The target was mucoricin from Rhizopus delemar: MYFEEGRLFFIKSQFNGRVLDVEDGSTEDDANIIVYTQKYEDCLNQLWRYENGYFINAKSAKVLDIRGGEMQPESQIIQYAQKMVEEAANQRWAIDEDGYIFCEARPDLVLDIQGAEDEDCVPVILYERREGEVSANQRWELVPFEG

The starting design was a 91-residue minibinder: GMEELAELLRRAAASSDPAEAIALVREYVAQARAEGLAPTYAAVFAEILESGDEEYVYERLMIALQIFLITGDLELAKAERERFGGKPRHQ

Backbone model:
Amino acid sequence: MYFEEGRLFFIKSQFNGRVLDVEDGSTEDDANIIVYTQKYEDCLNQLWRYENGYFINAKSAKVLDIRGGEMQPESQIIQYAQKMVEEAANQRWAIDEDGYIFCEARPDLVLDIQGAEDEDCVPVILYERREGEVSANQRWELVPFEG
Amino acid sequence: GMEELAELLRRAAASSDPAEAIALVREYVAQARAEGLAPTYAAVFAEILESGDEEYVYERLMIALQIFLITGDLELAKAERERFGGKPRHQ
């Protein structure tokens, strides 16, 4: 998927249109990443910038992180203070043309809406990439913030 | 006010000297707190300023500044519309 650098965007699920959200609008390390209904005001905790493999939250300036550096299925996704690049394997991501957001160190592992549950506050986890229609809960779209 | 705070961030973001950028962000935090403005970003910057050595702090500040300049400009435009009593130009 192609996007313009330097813009803020929502990371919107192809499954149900909910967006990546830092739980409770927290600015702290270790706050969980969930999906939530897109907000049109007070939405900074749902806005992101991409740079050098990091997804950076617009409210906290913290980045998407695999908790504990445990690159395995079901690992929790959180926000955490950015690490220097050589130590940041669990914080560097890419998005492909099908909309999978994958860990660069483990391209077989992607952001996943846990259990494909269709509601607010569902955790986002790391999980094995799946193909076809069953993978909609693992596919995303970067939607520019218009203000 | 918000315009002076935005200028501090612009100067910090334009600086290639880590000590200068850090000093400008410290000034931002002090002024924001004294005026009761931008409490979330003042808190985020305060955490970053104490998070490590100069090189690490500078790198984190540059990332945060890129974002906060964008969002600060949006807040300034919103305040101008409310001051003049006009409708928001977008929802």

The site mixed hydrophobic and polar surface. The binder's fourth helix ran from target residues A81, Q82 and M84, across the strand residues I56 and R49, to L8, L44 and F145. Its third helix met target T27, K59 and S60, and binder E47 formed a salt bridge with target K62. All structures and binding outcomes here were computed rather than measured.

## Variant 1: I63->L

Binder I63, in helix 4, rested on target I56. Judged against the starting design, the I63->L variant's predicted hold on the target was far looser. No reliable pose emerged. Leucine is as large and hydrophobic as isoleucine, so the likely difference was shape: this position may prefer a side chain branched at the beta carbon.

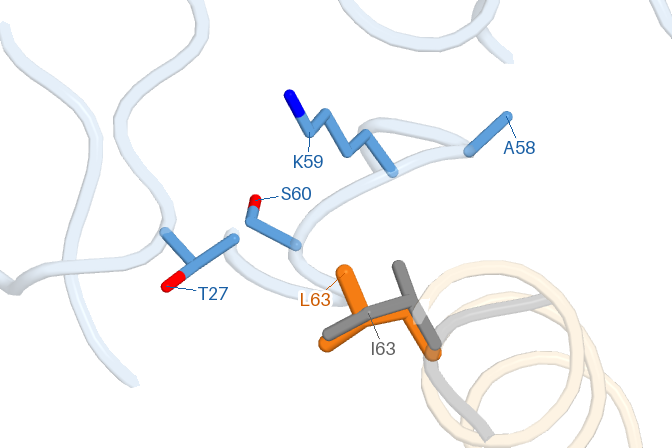
I63->L near target T27, A58, K59 and S60, with the old binder overlaid on the new pose (old side chain gray, new orange, target residues blue). The close-ups each come from a single predicted structure, whose polar contacts are dashed; a bond that most other predictions lack is treated as absent in the text.

## Variant 2: H90->L

Binder H90 lay in the C-terminal loop, without lasting target contact. The H90->L variant showed essentially unchanged predicted binding and was not kept. Leucine stayed free of the target too, which probably explains the indifference, although binder I63 and I70 picked up contacts.

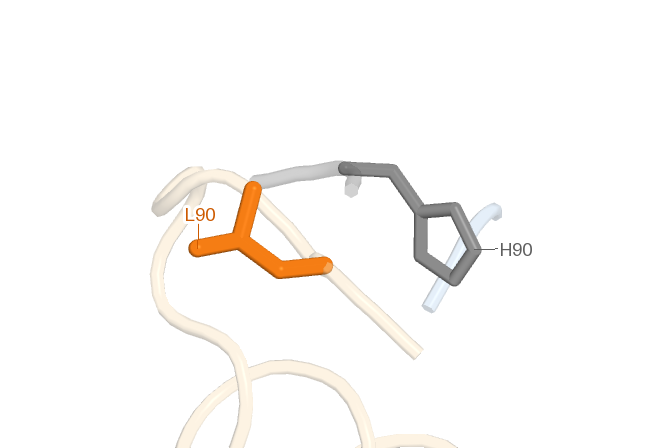
H90->L, with the old binder overlaid on the new pose and no target residue close enough to draw.

## Variant 3: E59->F

Binder E59, in helix 4, lay against target M84. E59->F was predicted to benefit binding, and this variant became the best design so far. The ring kept M84 and also reached target Q82 and K83. A broad nonpolar face probably suited the methionine and the neighbouring aliphatic stems better than a carboxylate did.

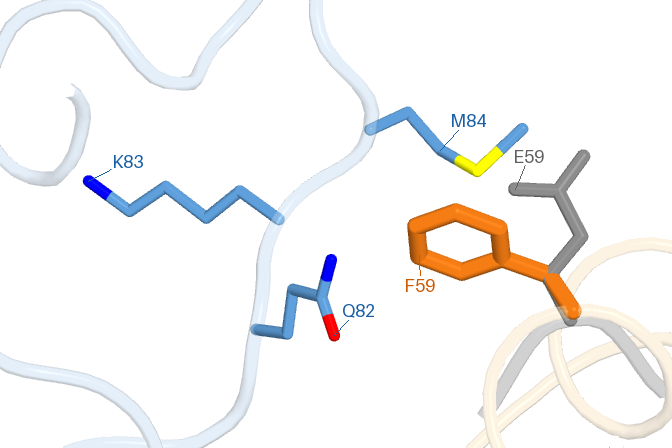
E59->F beside target Q82, K83 and M84.

## Variant 4: Y56->S, R60->E, Q66->R, L74->M

Along helix 4, binder Y56 hydrogen-bonded to the target's Q82 backbone and touched its M84. Binder R60 met target A81, Q66 hydrogen-bonded to target R49, and L74 lay on target F145 and G147. With these edits, predicted affinity decreased sharply, and they were dropped. The complex could not be placed reliably. An arginine facing target R49 may have been repelled, but no edit was isolated.

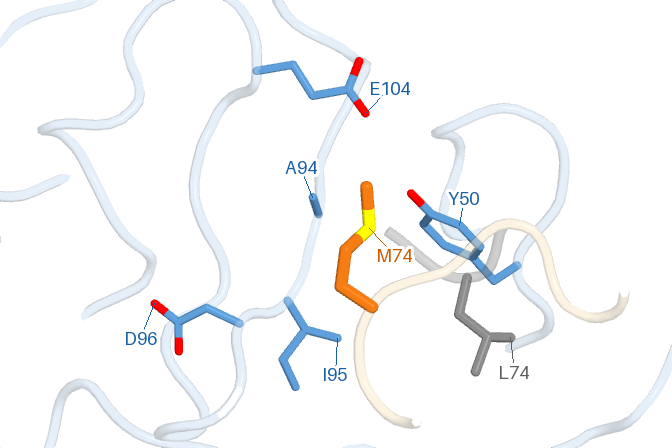
L74->M near target Y50, A94, I95, D96 and E104, with the old binder overlaid on the new pose.

## Variant 5: Q66->S

Binder Q66 both leaned on target R49 and hydrogen-bonded to it. After Q66->S, modelled binding remained comparable, and glutamine stayed. Serine lost the packing but still hydrogen-bonded to R49, adding a backbone bond, which suggests that a short polar residue sufficed.

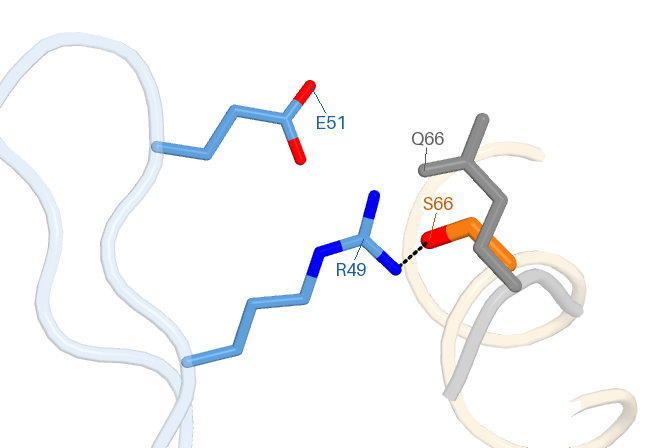
Q66->S beside target R49 and E51.

## Variant 6: Q31->K, Y41->R, I67->V, K78->R

Binder Q31 (helix 2) and K78 (helix 4) had no stable partners, while Y41 (helix 3) grazed target L44, A58 and K59. Binder I67 (helix 4) sat on target R49, I56 and A58. Against the best design so far, this variant's predicted hold was far looser, and it was set aside. Its pose was uncertain. Added positive charge or reduced packing at position 67 may have contributed, but the contacts did not identify a cause.

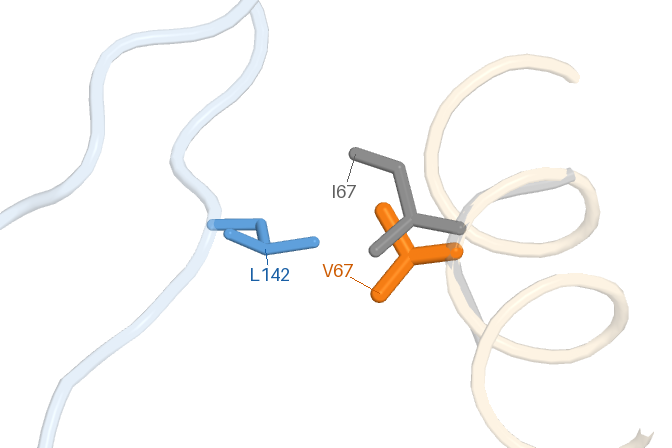
I67->V near target L142, with the old binder overlaid on the new pose.

## Variant 7: R60->N, Q66->N, I67->Y, I70->V

In helix 4, binder R60, Q66 and I70 touched target A81, R49 and L8 respectively, and I67 covered target R49, I56 and A58. The variant showed greatly reduced predicted binding and was discarded. No dependable pose was found. Tyrosine may have been too bulky at position 67, though the other edits could share responsibility.

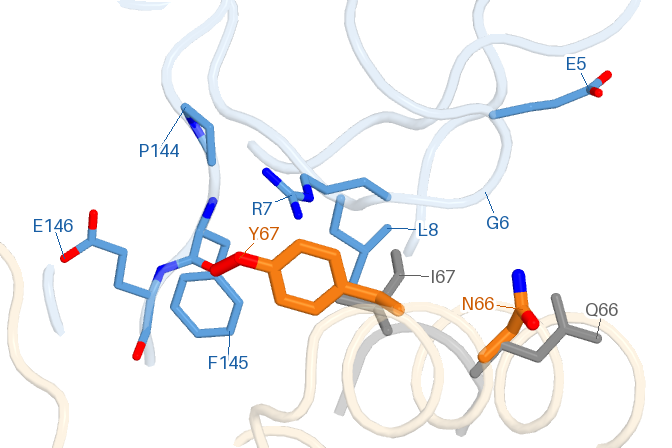
I67->Y and Q66->N near target E5 to L8 and P144 to E146, with the old binder overlaid on the new pose.

## Variant 8: Y41->S, F59->N, I63->T, L74->D

Binder Y41 only brushed the target, whereas F59 covered target Q82 to M84, I63 met target I56, and L74 met target F145 and G147. Together, these edits were predicted to be strongly detrimental and were not kept. The binder adopted a different pose, with N59 on target E5, T63 at target G6 and R49, and S41 and D74 unengaged. Making so much of the binding face polar at once probably removed its hydrophobic anchorage.

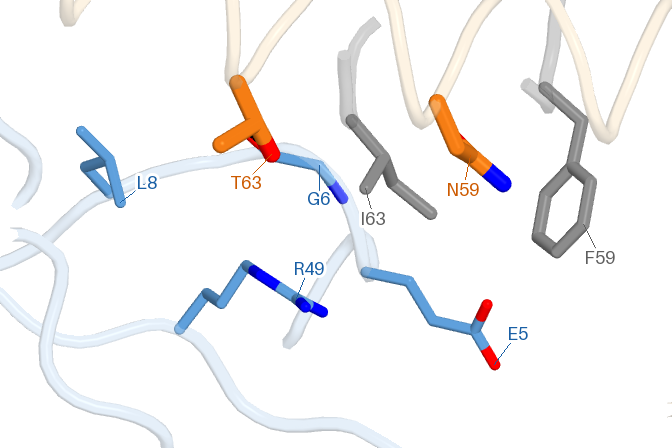
I63->T and F59->N beside target E5, G6, L8 and R49.

## Variant 9: V44->G

Binder V44, in helix 3, fitted against target T27 and S60. As a result of V44->G, computed affinity fell steeply, so valine stayed. Glycine made no lasting contact, and binder Q66 lost target R49, despite new contacts elsewhere. Removing the side chain probably left a gap, and glycine may also have destabilized the helix.

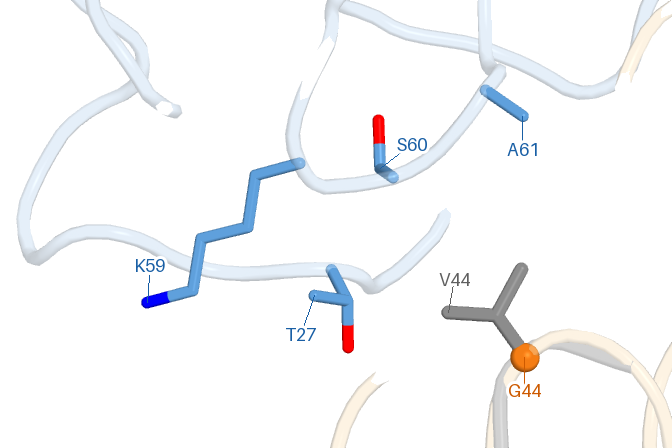
V44->G beside target T27, K59, S60 and A61.

## Variant 10: Y56->T, Q66->E, I67->Y, T71->D

Binder Y56 engaged target Q82 and M84, Q66 bonded to target R49, and I67 lay over target R49, I56 and A58. Further along helix 4, T71 touched target L44. After these edits, predicted binding deteriorated severely, and none was retained. There was no trustworthy pose. Crowding by tyrosine and a charge beside target L44 were plausible causes that could not be separated.

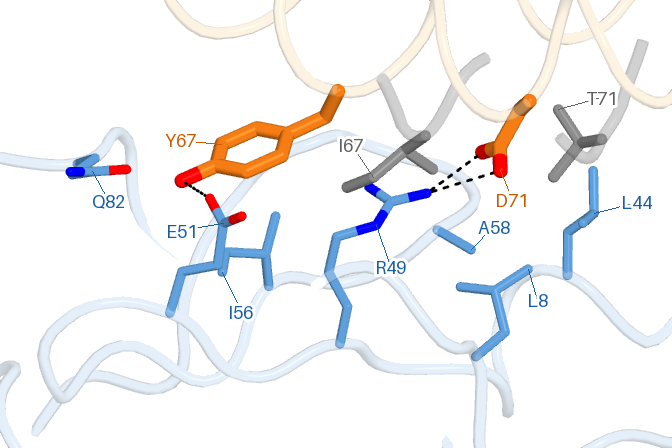
I67->Y and T71->D with target L8, L44, R49, E51, I56, A58 and Q82.

## Variant 11: T71->V

Binder T71 placed a partly polar side chain against target L44. Compared with the best design so far, the T71->V variant's predicted hold was firmer, and the edit was carried forward alongside F59. Valine kept the L44 contact. Binder I67 gained target L8 and I70 gained target G6 and R49, while Q66 retained only its hydrogen bond. Exchanging a hydroxyl for a methyl preserved the shape and probably gave the leucine a better hydrophobic partner.

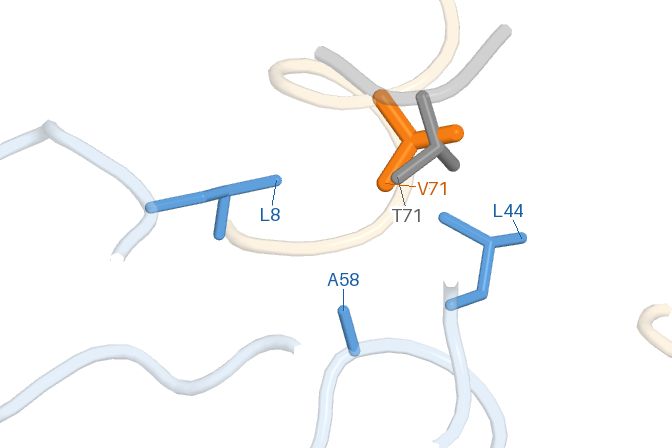
T71->V beside target L8, L44 and A58.

## Variant 12: Y41->R, I63->T, Q66->S, I67->V

Binder Y41 now hydrogen-bonded to the target's A58 backbone. Binder I63 touched target I56, Q66 bonded to target R49, and I67 contacted target L8, R49, I56 and A58. The variant showed improved predicted binding and became the best design so far.

Binder R41 made no stable contact, but T63 kept target I56 and added packing and a hydrogen bond with target Q82. Binder S66 held target R49, V67 exchanged target L8 for A61, and F68 gained target K59. Smaller side chains may have seated helix 4 better, though no single edit could be credited. Y41->R, I63->T and I67->V had each appeared in much poorer variants, so a poor combination need not condemn its members.

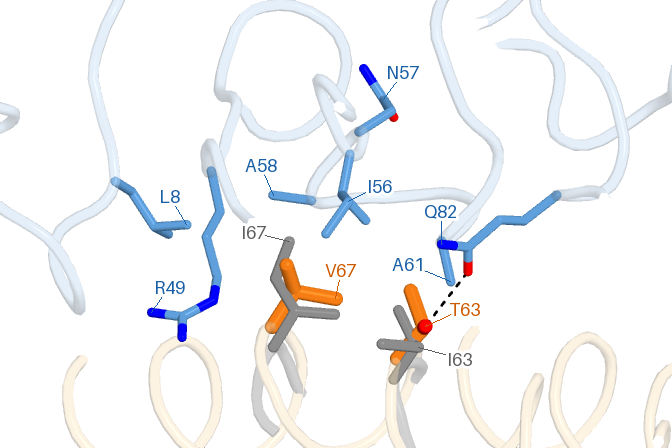
I67->V and I63->T with target L8, R49, I56, N57, A58, A61 and Q82.

## Variant 13: I70->H

Binder I70 rested on target G6 and L8. I70->H was predicted to be neutral for binding and was not adopted. Histidine hydrogen-bonded to the target's G6 backbone and touched its R7, perhaps offsetting the lost hydrophobic packing.

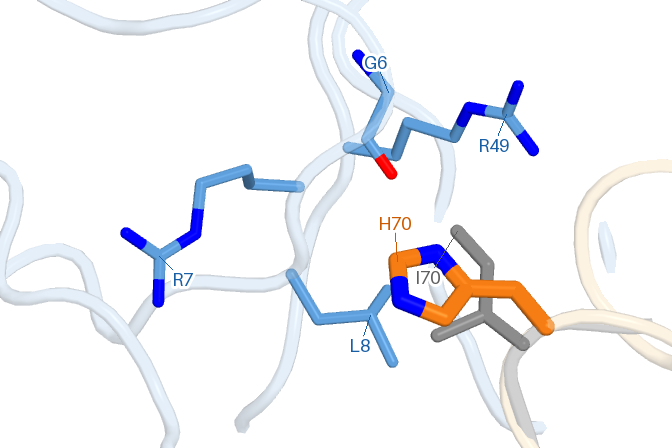
I70->H beside target G6, R7, L8 and R49.

## Variant 14: Y56->L

Binder Y56 bonded to the target's Q82 backbone and lay against its M84. With Y56->L, predicted affinity held, and tyrosine was retained. Leucine still touched M84, while binder R60 took over the backbone bond, a likely compensation. Binder F59 exchanged target K83 for Y54.

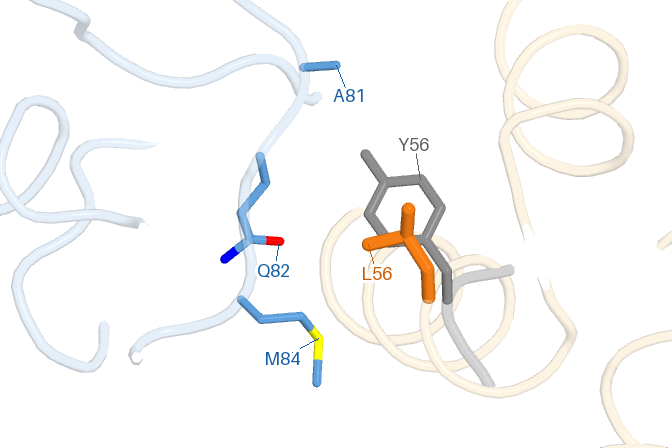
Y56->L beside target A81, Q82 and M84.

## Variant 15: Y56->E

Y56->E replaced the same binder tyrosine, next to target Q82 and M84, with an acid. Modelled binding remained comparable, and the edit was not kept. Glutamate touched M84, and binder R60 again bonded to the Q82 backbone. An aliphatic stem was apparently enough here.

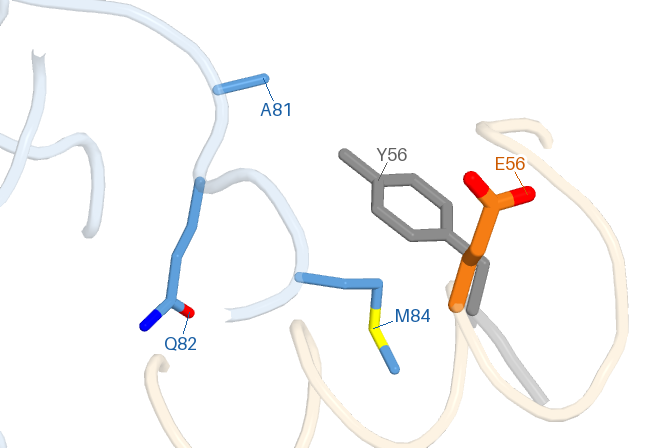
Y56->E beside target A81, Q82 and M84.

## Variant 16: D73->E

Binder D73, in helix 4, had no persistent target contact. The D73->E variant showed about the same predicted binding and was set aside. Glutamate found no partner either, so the conservative exchange probably mattered little, although binder Y56 lost target M84.

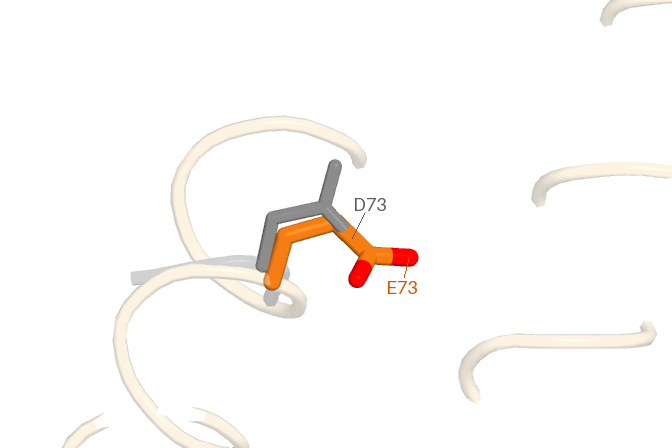
D73->E, with no target residue close enough to draw.

## Variant 17: M2->R, S16->D, T40->I, L74->I

Binder M2 (helix 1) and S16 (a loop) lacked stable contacts, while T40 (helix 3) touched target K59 and L74 touched target F145. The variant's predicted hold was neither firmer nor looser, and the best design so far stood. Both isoleucines kept those partners, and I74 added target L8. Gains elsewhere, such as binder D73 with target Y2, may have balanced packing lost by binder S66, V67 and F68.

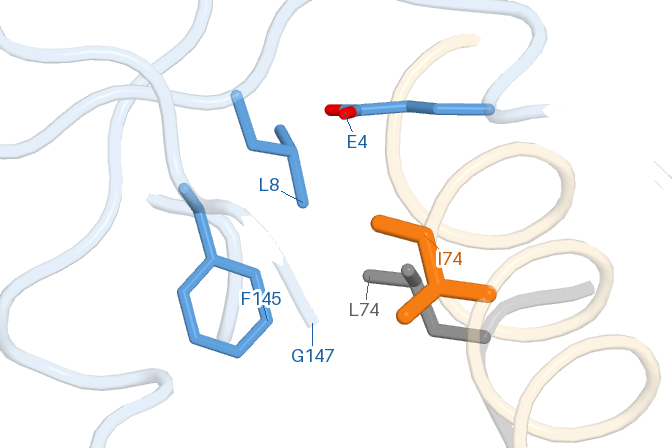
L74->I beside target E4, L8, F145 and G147.

## The best design and what the site favored

Variant 12 ranked highest, with far better predicted binding than the start and a confidently modelled interface. It carried Y41->R, E59->F, I63->T, Q66->S, I67->V and T71->V.

Its sequence was: GMEELAELLRRAAASSDPAEAIALVREYVAQARAEGLAPTRAAVFAEILESGDEEYVYFRLMTALSVFLIVGDLELAKAERERFGGKPRHQ

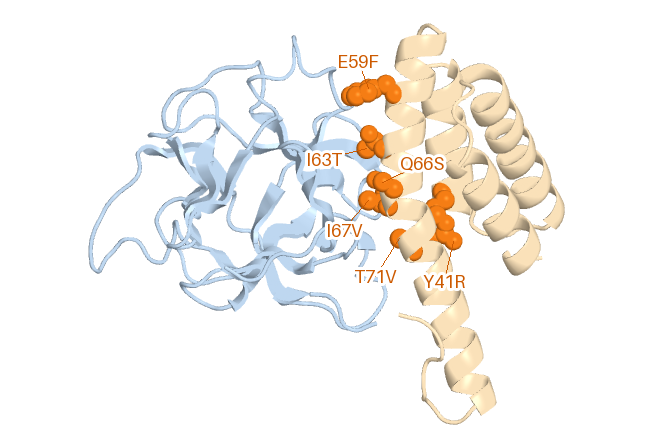
The whole complex, with the target pale blue, the binder pale orange and side chains that differ from the start as orange spheres.

The predictions favored a closely fitted helix 4, with phenylalanine at binder position 59 over target Q82 to M84 and valine at 71 against target L44, each supported by a single edit. Between them, they favored compact beta-branched residues at 63 and 67 over target I56, with a neutral hydrogen-bonding residue at 66 for target R49. Threonine, serine and valine at 63, 66 and 67 did best as part of a joint change. Leucine or isoleucine at 74 covered target F145. On helix 3, V44 supplied important packing against target T27 and S60, while the E47 salt bridge persisted untested.

Binder positions 56 and 70 tolerated changes in chemistry, and single edits outside the interface brought no predicted gain. The clearest things to avoid were leucine at 63 and glycine at 44. On the weaker evidence of combined edits, the predictions also disfavored a bulky ring at 67, charges at 66, 71 or 74, and making several hydrophobic contact residues polar at once.